# A nanobody on the helices and strands of a putative quinol monooxygenase

An aspartate on a helix offers a charged foothold in a site rich in valine, leucine and glycine. It belongs to the target, a putative quinol monooxygenase from Actinomycetes, and the binder is a nanobody. Every structure and outcome here is computed, and none is measured.

Target sequence: MERYVFAKVTARPGNGPALRAAAQRIVPATRAEDGCLAYGLFQSAEDENELWFSARWRDQDALDAHGVSAHVAVWLGEVDRLATGPVQVSVARDVSEGEGE

Starting nanobody: QVQLVETGGGLVQTGGSLRLSCKASGRTRFIYSFGWFRQAPGKERDFVAKIRASTGTTTYADSVKGRFTISRDNASNMVYLLMNNLKPEDTAVYYCAASRYYGLSAGREDFWDYWGQGTQVTVSS

Folding the sequences together gives this model.
């Protein structure tokens, strides 16, 4: 079934603009992936160094393909260079509407 | 760049216990997950267990659930696999692995960036 992803990453002091630019570069490529239903990048209103992603994927196979893509590999290299730690990721399912039986 | 070195393999009788250790060194602060895989002769490498570095959340293959426990010591960068109630079908080379990827399906080898050399576990009848 569909997979929702929420992610956070924080730049080391002074690296905010560079990390944001690196994150911005993966947005068009990610949105073009087969099975990417929605993809957004956000800057925290409270901390300019903190970035958030939201995404919706058709299924687990689509999310898995995203995880091994070339543009994600490049992005993770930039995270290693610029961030305080790895991207913190939560994978979830939508529970806004009760599930019928 | 992360290096992983496994120790603790050996020969053990059915029903016995063994603890494998994996020392991680290098740029370990960017590792999302550590895991254990195993490969029996003539078979593909199979997922055994993983642990999320930041939260300690664990996931196990069904075949080892309730018998094996993965754990991690942040201070020493050690990852462990405690194997209880061992069976002959647990005989395999066991590999420590580490990943920077998120949202992983447990069994996909291409999600794992770094691998150890492997340690042999042999479970005798």
């Amino acid at each position: 079934m569909e997979r929702y992803v929420f992610a956070k990453v924080t730049a080391r002091p002074g690296n905010g603009p560079a990390l944001r630019a690196a994150a911005q570069r993966i947005v068009p490529a990610t949105r073009a992936e087969d099975g990417c239903l929605a993809y957004g990048l956000f800057q925290s209103a409270e901390d300019e160094n903190e970035l958030w992603f939201s995404a919706r994927w058709r299924d687990q196979d689509a999310l898995d393909a995203h995880g091994v893509s070339a543009h994600v590999a490049v992005w993770l290299g930039e995270v290693d260079r610029l961030a305080t730690g790895p991207v913190q990721v939560s994978v979830a399912r939508d529970v806004s509407e009760g599930e019928g039986e | 760049q992360v290096q992983l070195v496994e120790t603790g393999g050996g020969l053990v009788q059915t029903g016995g216990s063994l603890r494998l250790s994996c020392k991680a060194s290098g740029r370990t602060r960017f590792i999302y997950s550590f895991g254990w895989f195993r490969q029996a002769p003539g078979k593909e490498r199979d997922f055994v267990a993983k642990i999320r570095a930041s939260t300690g959340t664990t996931t196990y293959a069904d075949s080892v659930k309730g018998r094996f426990t993965i754990s991690r010591d942040n201070a020493s960068n050690m990852v462990y696999l405690l194997m209880n109630n061992l069976k002959p079908e647990d005989t395999a080379v066991y590999y420590c692995a580490a990943s920077r990827y998120y949202g992983l399906s447990a069994g996909r080898e291409d999600f794992w960036d770094y691998w150890g050399q492997g340690t042999q576990v042999t479970v005798s009848s």

Numbering runs sequentially along each chain, without an antibody scheme. The aspartate is target D64. All edits are in the nanobody, and each mutant is compared with the parent sequence, the best design so far.

## The helix around D64

The mutant with S105Y and D110M is predicted to bind worse. In the parent sequence, S105 of CDR3 hydrogen-bonds to target D64, while D110 grazes target V68. The mutant cannot be placed reliably, but tyrosine may be too long to reproduce the serine's bond.

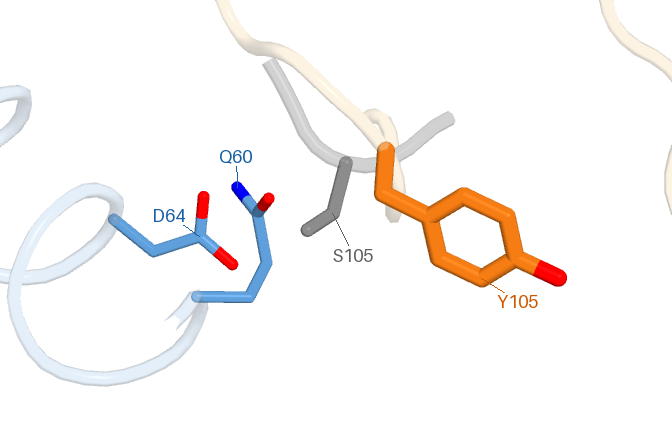
S105Y near target Q60 and D64, with the old side chain gray, the new one orange and target residues blue. These views use one predicted model apiece and draw its polar contacts as dashes; the text counts only contacts that most of the models share.

With R52E, R100H and F111D, the modelled interaction gets much weaker. R52 of CDR2 had bonded to target Q88 and the V89 backbone, R100 had brushed target L76 and G77, and F111 had rested on target D64 and V68. The new pose is uncertain, though an aspartate replacing that ring could repel D64.

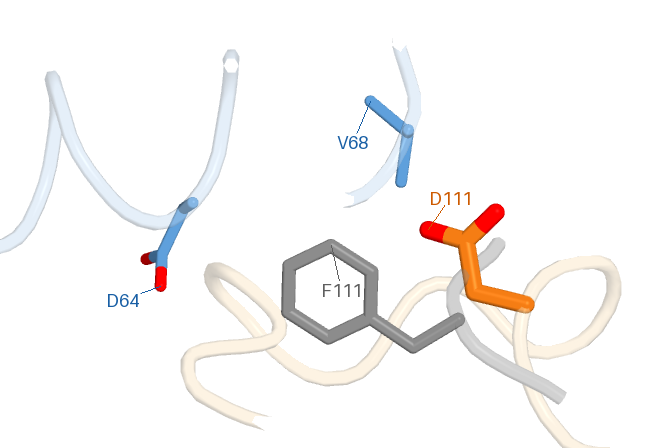
F111D beside target D64 and V68.

## The loop around P86 and the neighbouring strand

F30S, A53L, R100L and Y101W together have a negative predicted effect, and leave no dependable pose. The parent's F30, in CDR1, lies across target D80 and A83 through P86, a surface serine is probably too small to cover. Y101 meets target G67 and L76, whereas A53 and R100 make little or no contact.

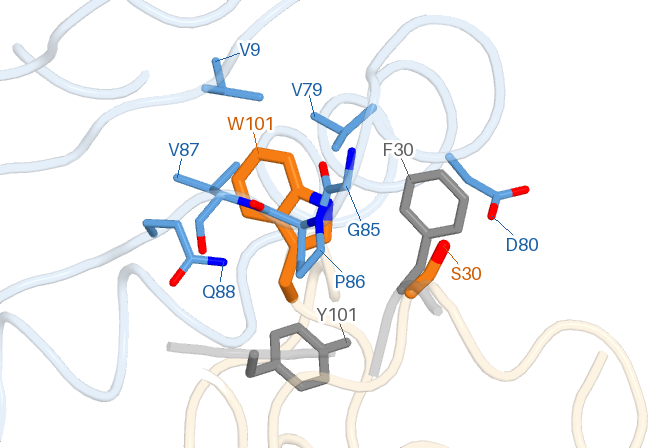
F30S and Y101W laid onto the parent pose, with target D80, P86 and V87.

Pairing F30W with Y102D is expected to reduce affinity sharply. Y102 had hydrogen-bonded to target H66 and leaned on target V89, a nonpolar neighbour ill suited to aspartate. Tryptophan may also fit the loop less well than F30, but without a trustworthy pose the causes cannot be separated.

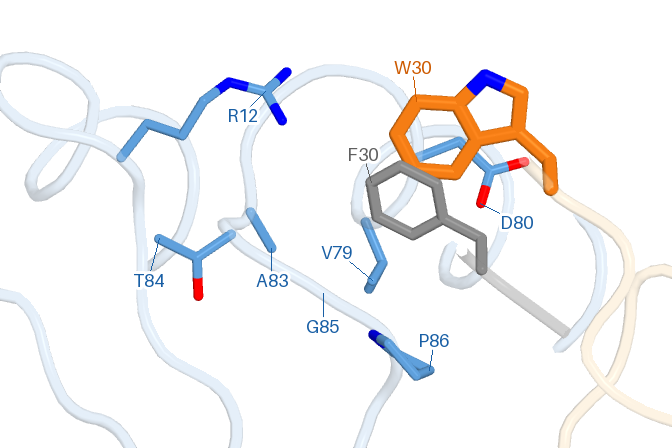
F30W beside target D80 and A83 through P86.

A mutant carrying R29A, I31A, R100V and Y102L is predicted to bind far worse, with its placement unresolved. R29A removes a positive charge near target R12, which ought to help, and I31 and R100 had only glancing contacts. Losing the Y102 ring against target V89 is one plausible cost.

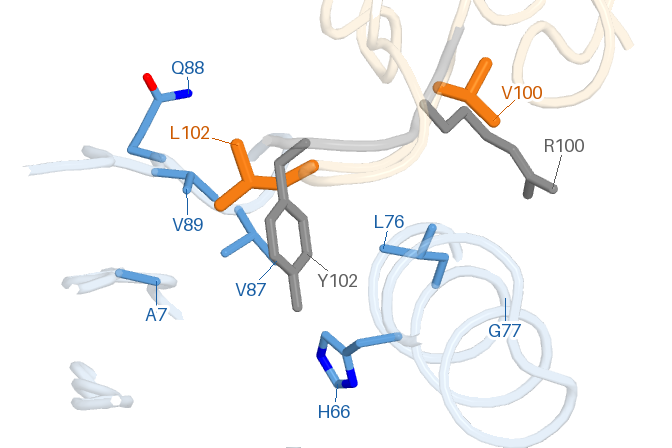
Y102L and R100V laid onto the parent pose, with target H66, L76 and V89.

## CDR3 between helix and strand

For G103K, S105T and R108N, the predicted effect is strongly negative. G103 had no stable contact, but S105 and R108 both met target D64. No clear pose emerges; a branched threonine and a short, neutral asparagine may serve that aspartate poorly.

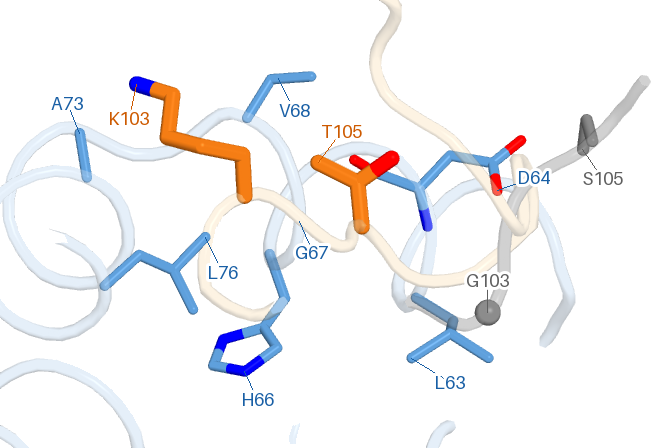
G103K and S105T laid onto the parent pose, with target D64, G67 and V68.

The modelled interaction gets weaker with R29F, R100K, Y101W and D110P, and the docking is doubtful. Of the residues replaced, only Y101 had substantial packing, against target G67 and L76. Tryptophan may be awkward there, or proline may distort CDR3.

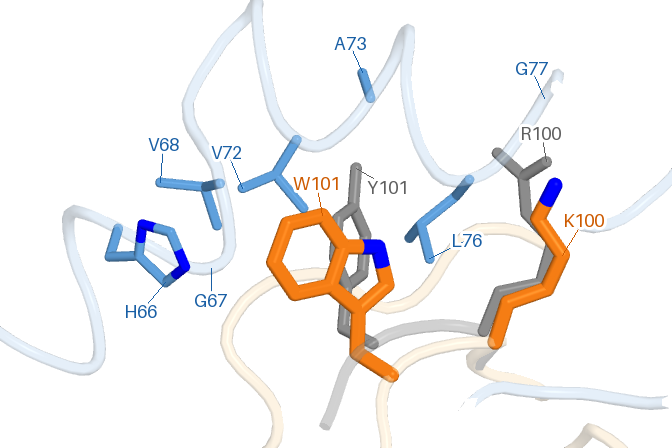
Y101W and R100K laid onto the parent pose, with target G67, V72 and L76.

R52I, Y102F and F111M leave predicted binding about the same, so the parent sequence stays. F102 gives up the hydrogen bond to target H66 but lies against target V5, L63 and V89. M111 keeps the contacts with target D64 and V68, and Y101 reaches target V72. Meanwhile I52, S54 and Y32 lose their hold on the target strand at Q88 and V89. New nonpolar packing may offset the lost bonds.

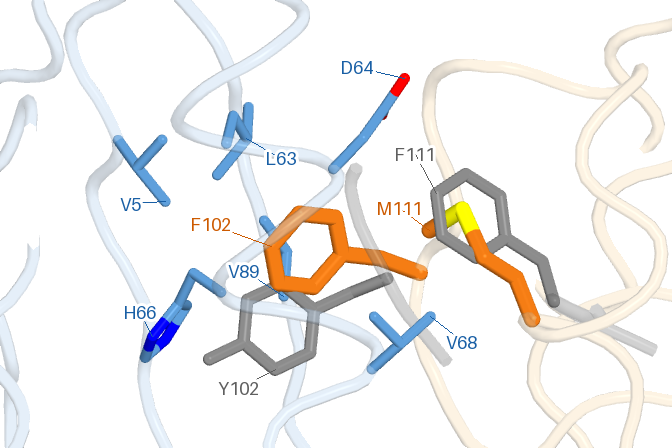
Y102F and F111M with target V5, L63, D64, V68 and V89.

Combining S54V with S105K is expected to reduce affinity greatly. The serines had hydrogen-bonded to target Q88 and D64, respectively, and the mutant has no credible pose. Lysine complements D64 in charge, so its length may be the difficulty, though the valine could also contribute.

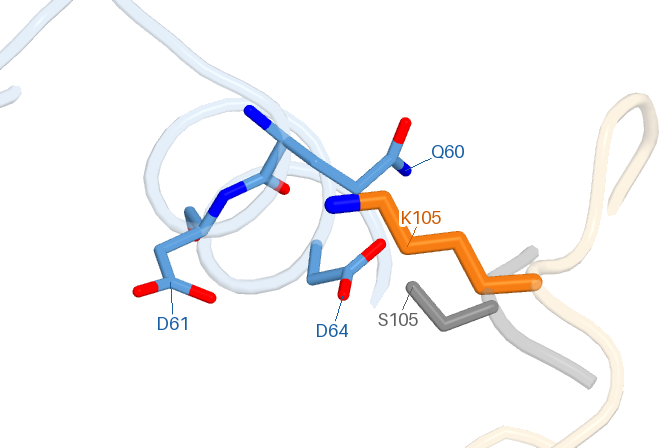
S105K laid onto the parent pose, with target Q60, D61 and D64.

With Y101P, Y102K, G103S and F111R, the nanobody is predicted to bind much worse. The edits remove rings that covered target G67, L76, V89 and V68. The resulting geometry is uncertain, but charged side chains are likely poor partners for these nonpolar surfaces.

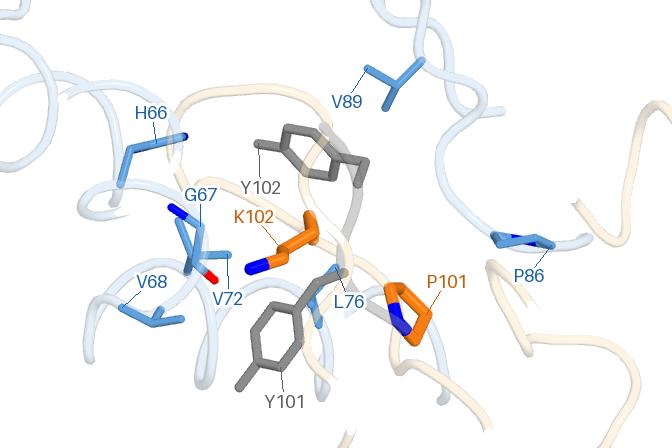
Y101P and Y102K laid onto the parent pose, with target G67, L76 and V89.

The predicted effect of Y101S with L104D is negative, and no pose can be trusted. Serine probably cannot span target G67 and L76 as Y101 did. L104 had skimmed target Q60 and D64, so its replacement may bring like charges together.

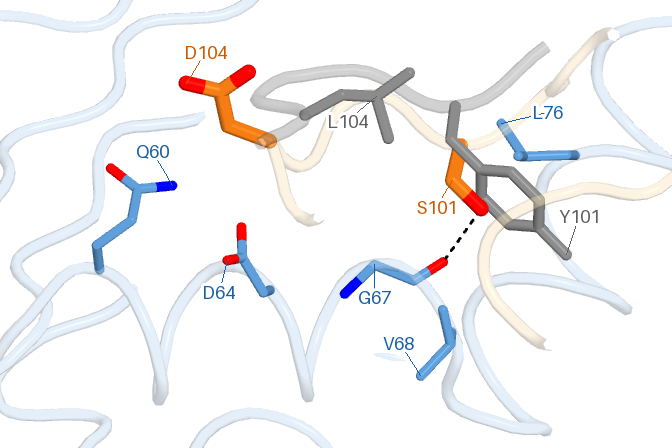
Y101S and L104D with target Q60, D64, G67 and L76.

T55D, Y101F, G103R and L104F make the modelled interaction stronger, and this mutant becomes the parent sequence. F101 retains target G67 and L76 and adds V72 and V87, suggesting that a ring without a hydroxyl suits this greasy patch. R103 newly bonds to the target G67 backbone and touches V68. F104 lies against target R3 and Q60, and the backbones of F104 and S105 bond to target D64. D55 makes no lasting contact, and R52 loses its bonds to the strand. No single edit can claim the gain.

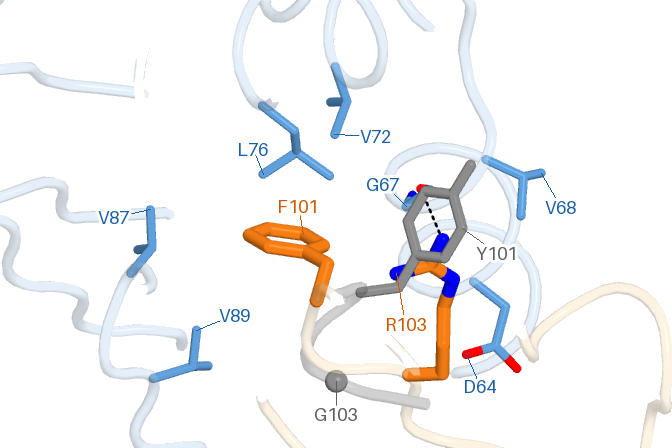
Y101F and G103R with target G67, V68, V72, L76 and V87.

## The surfaces under CDR1 and CDR3

The mutant with F30M, R100V, F101W and F104T is predicted to bind far worse. It changes the rings on the target's P86 loop, L76 patch and Q60, and removes a salt bridge that R100 makes to target D80 in this parent. With the pose undetermined, any of these could be responsible.

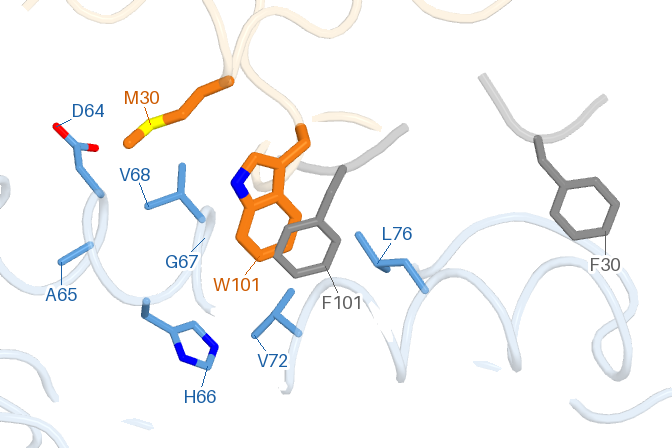
F101W and F30M, with target G67, V72 and L76.

F34M, R103P and W112Y are expected to enhance affinity, and all are carried forward. None of the new side chains steadily touches the target, and P103 forfeits the arginine's contacts. Elsewhere, Y32 gains target P86, and F101 trades target G67 for V89. F104 no longer packs against target R3 and Q60, but bonds to Q60 through its backbone. The benefit seems indirect, perhaps a reshaping of CDR3 by proline.

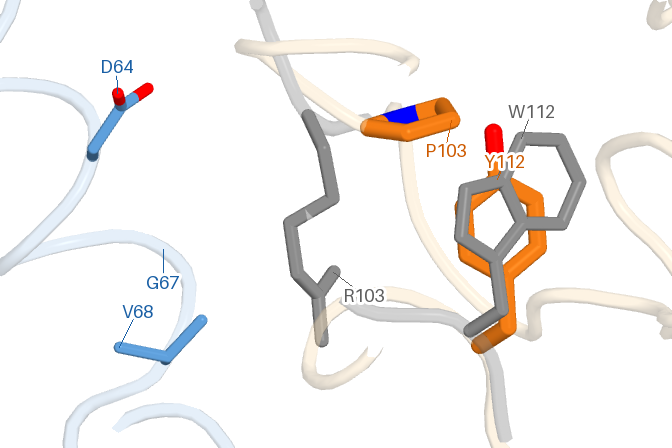
R103P and W112Y, with target D64, G67 and V68.

With R27H, R29M, F30I and F104R, the modelled interaction gets much weaker and the placement becomes unreliable. R27 had formed a salt bridge with target D80, R29 had bonded to the target T84 backbone, and F30 had covered the loop. F104 in this parent sits among target L63, G67, V89 and V91, probably unwelcoming surroundings for arginine.

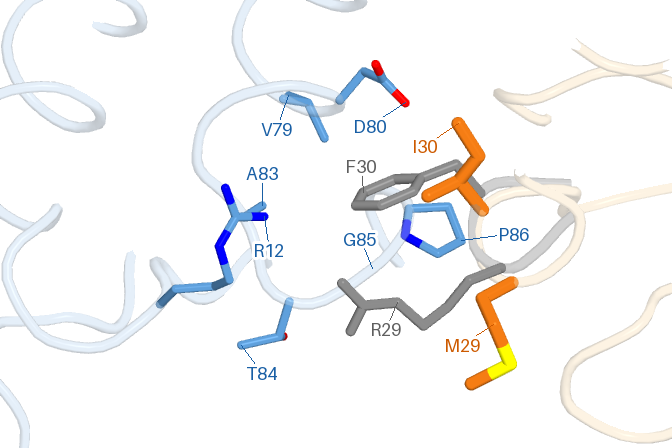
F30I and R29M laid onto the parent pose, with target R12, D80, T84 and P86.

F30S, F101W and D110E have a negative predicted effect. S30 merely brushes target D80 and P86, where phenylalanine covered V79, D80 and A83 through P86. W101 keeps target V72 and L76 and gains G67, but loses V87 and V89. E110 still meets target V68, and Y32 gains target Q88. Lost packing at positions 30 and 101 is the likeliest explanation.

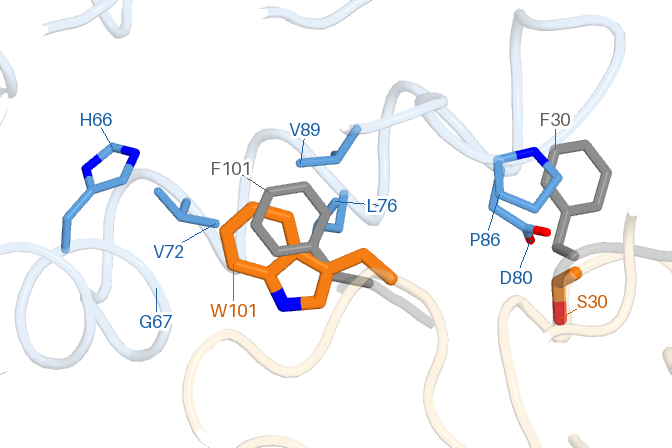
F101W and F30S with target V72, L76, D80, P86 and V89.

The mutant with I31V and Y102H is predicted to bind better and takes over as the parent sequence. V31 grazes target P86 just as isoleucine did. H102 keeps target V89 but loses V91, while F101 regains target G67. These small shifts do not clearly explain the improvement.

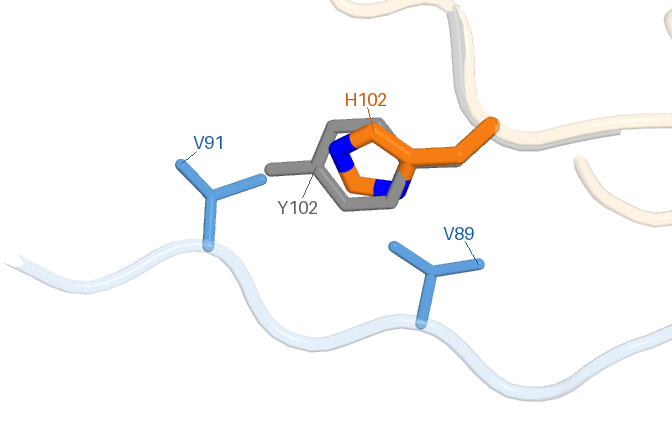
Y102H beside target V89 and V91.

F30N, R52I and D110T are expected to reduce affinity steeply, and yield no convincing pose. R52 had only slight contact with target V89, and D110 had rested against target V68. Replacing the broad F30 ring on the loop with a small polar amide is a plausible cause.

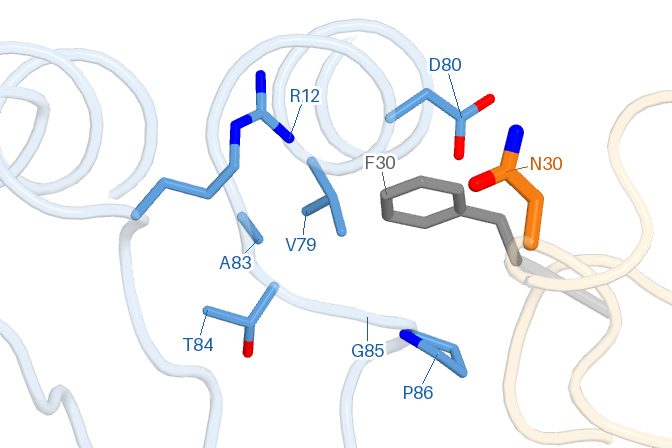
F30N laid onto the parent pose, with target D80 and A83 through P86.

## The whole interface

The best design overall carries I31V, F34M, T55D, Y101F, Y102H, G103P, L104F and W112Y. It is predicted to bind far better than the starting nanobody, with a confidently modelled interface.

Final nanobody: QVQLVETGGGLVQTGGSLRLSCKASGRTRFVYSMGWFRQAPGKERDFVAKIRASDGTTTYADSVKGRFTISRDNASNMVYLLMNNLKPEDTAVYYCAASRFHPFSAGREDFYDYWGQGTQVTVSS

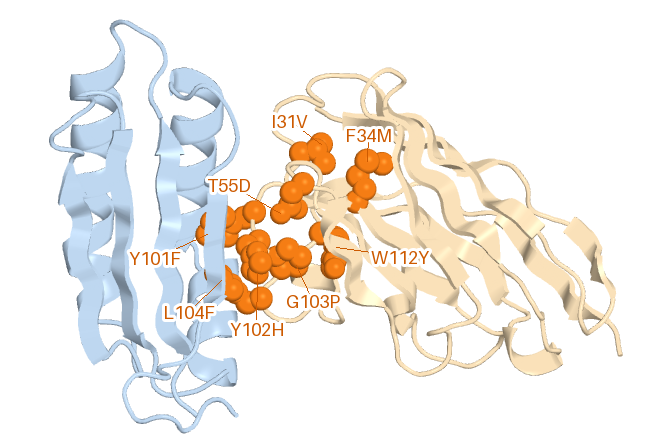
The final complex, with the target pale blue, the binder pale orange and side chains that differ from the start as orange spheres.

The predictions favor nonpolar rings on this target's hydrophobic surfaces: F30 across the loop from A83 to P86, F101 among V72, L76, V87 and V89, and F104 against L63, V89 and V91. Position 102 accepts histidine, tyrosine or phenylalanine beside target V89, and position 111 accepts phenylalanine or methionine over target V68. Around target D64, they favor a small hydrogen-bonding serine at 105 and a positive arginine at 108. The nanobody's R27, R29 and Y32 add hydrogen bonds to the target backbone, and proline at 103 may help shape CDR3.

The predictions argue against replacing F30 or S105, putting tryptophan or a small residue at 101, and placing charges at 102, 104 or 111. Because every mutant combines edits, these preferences are inferred from recurring patterns.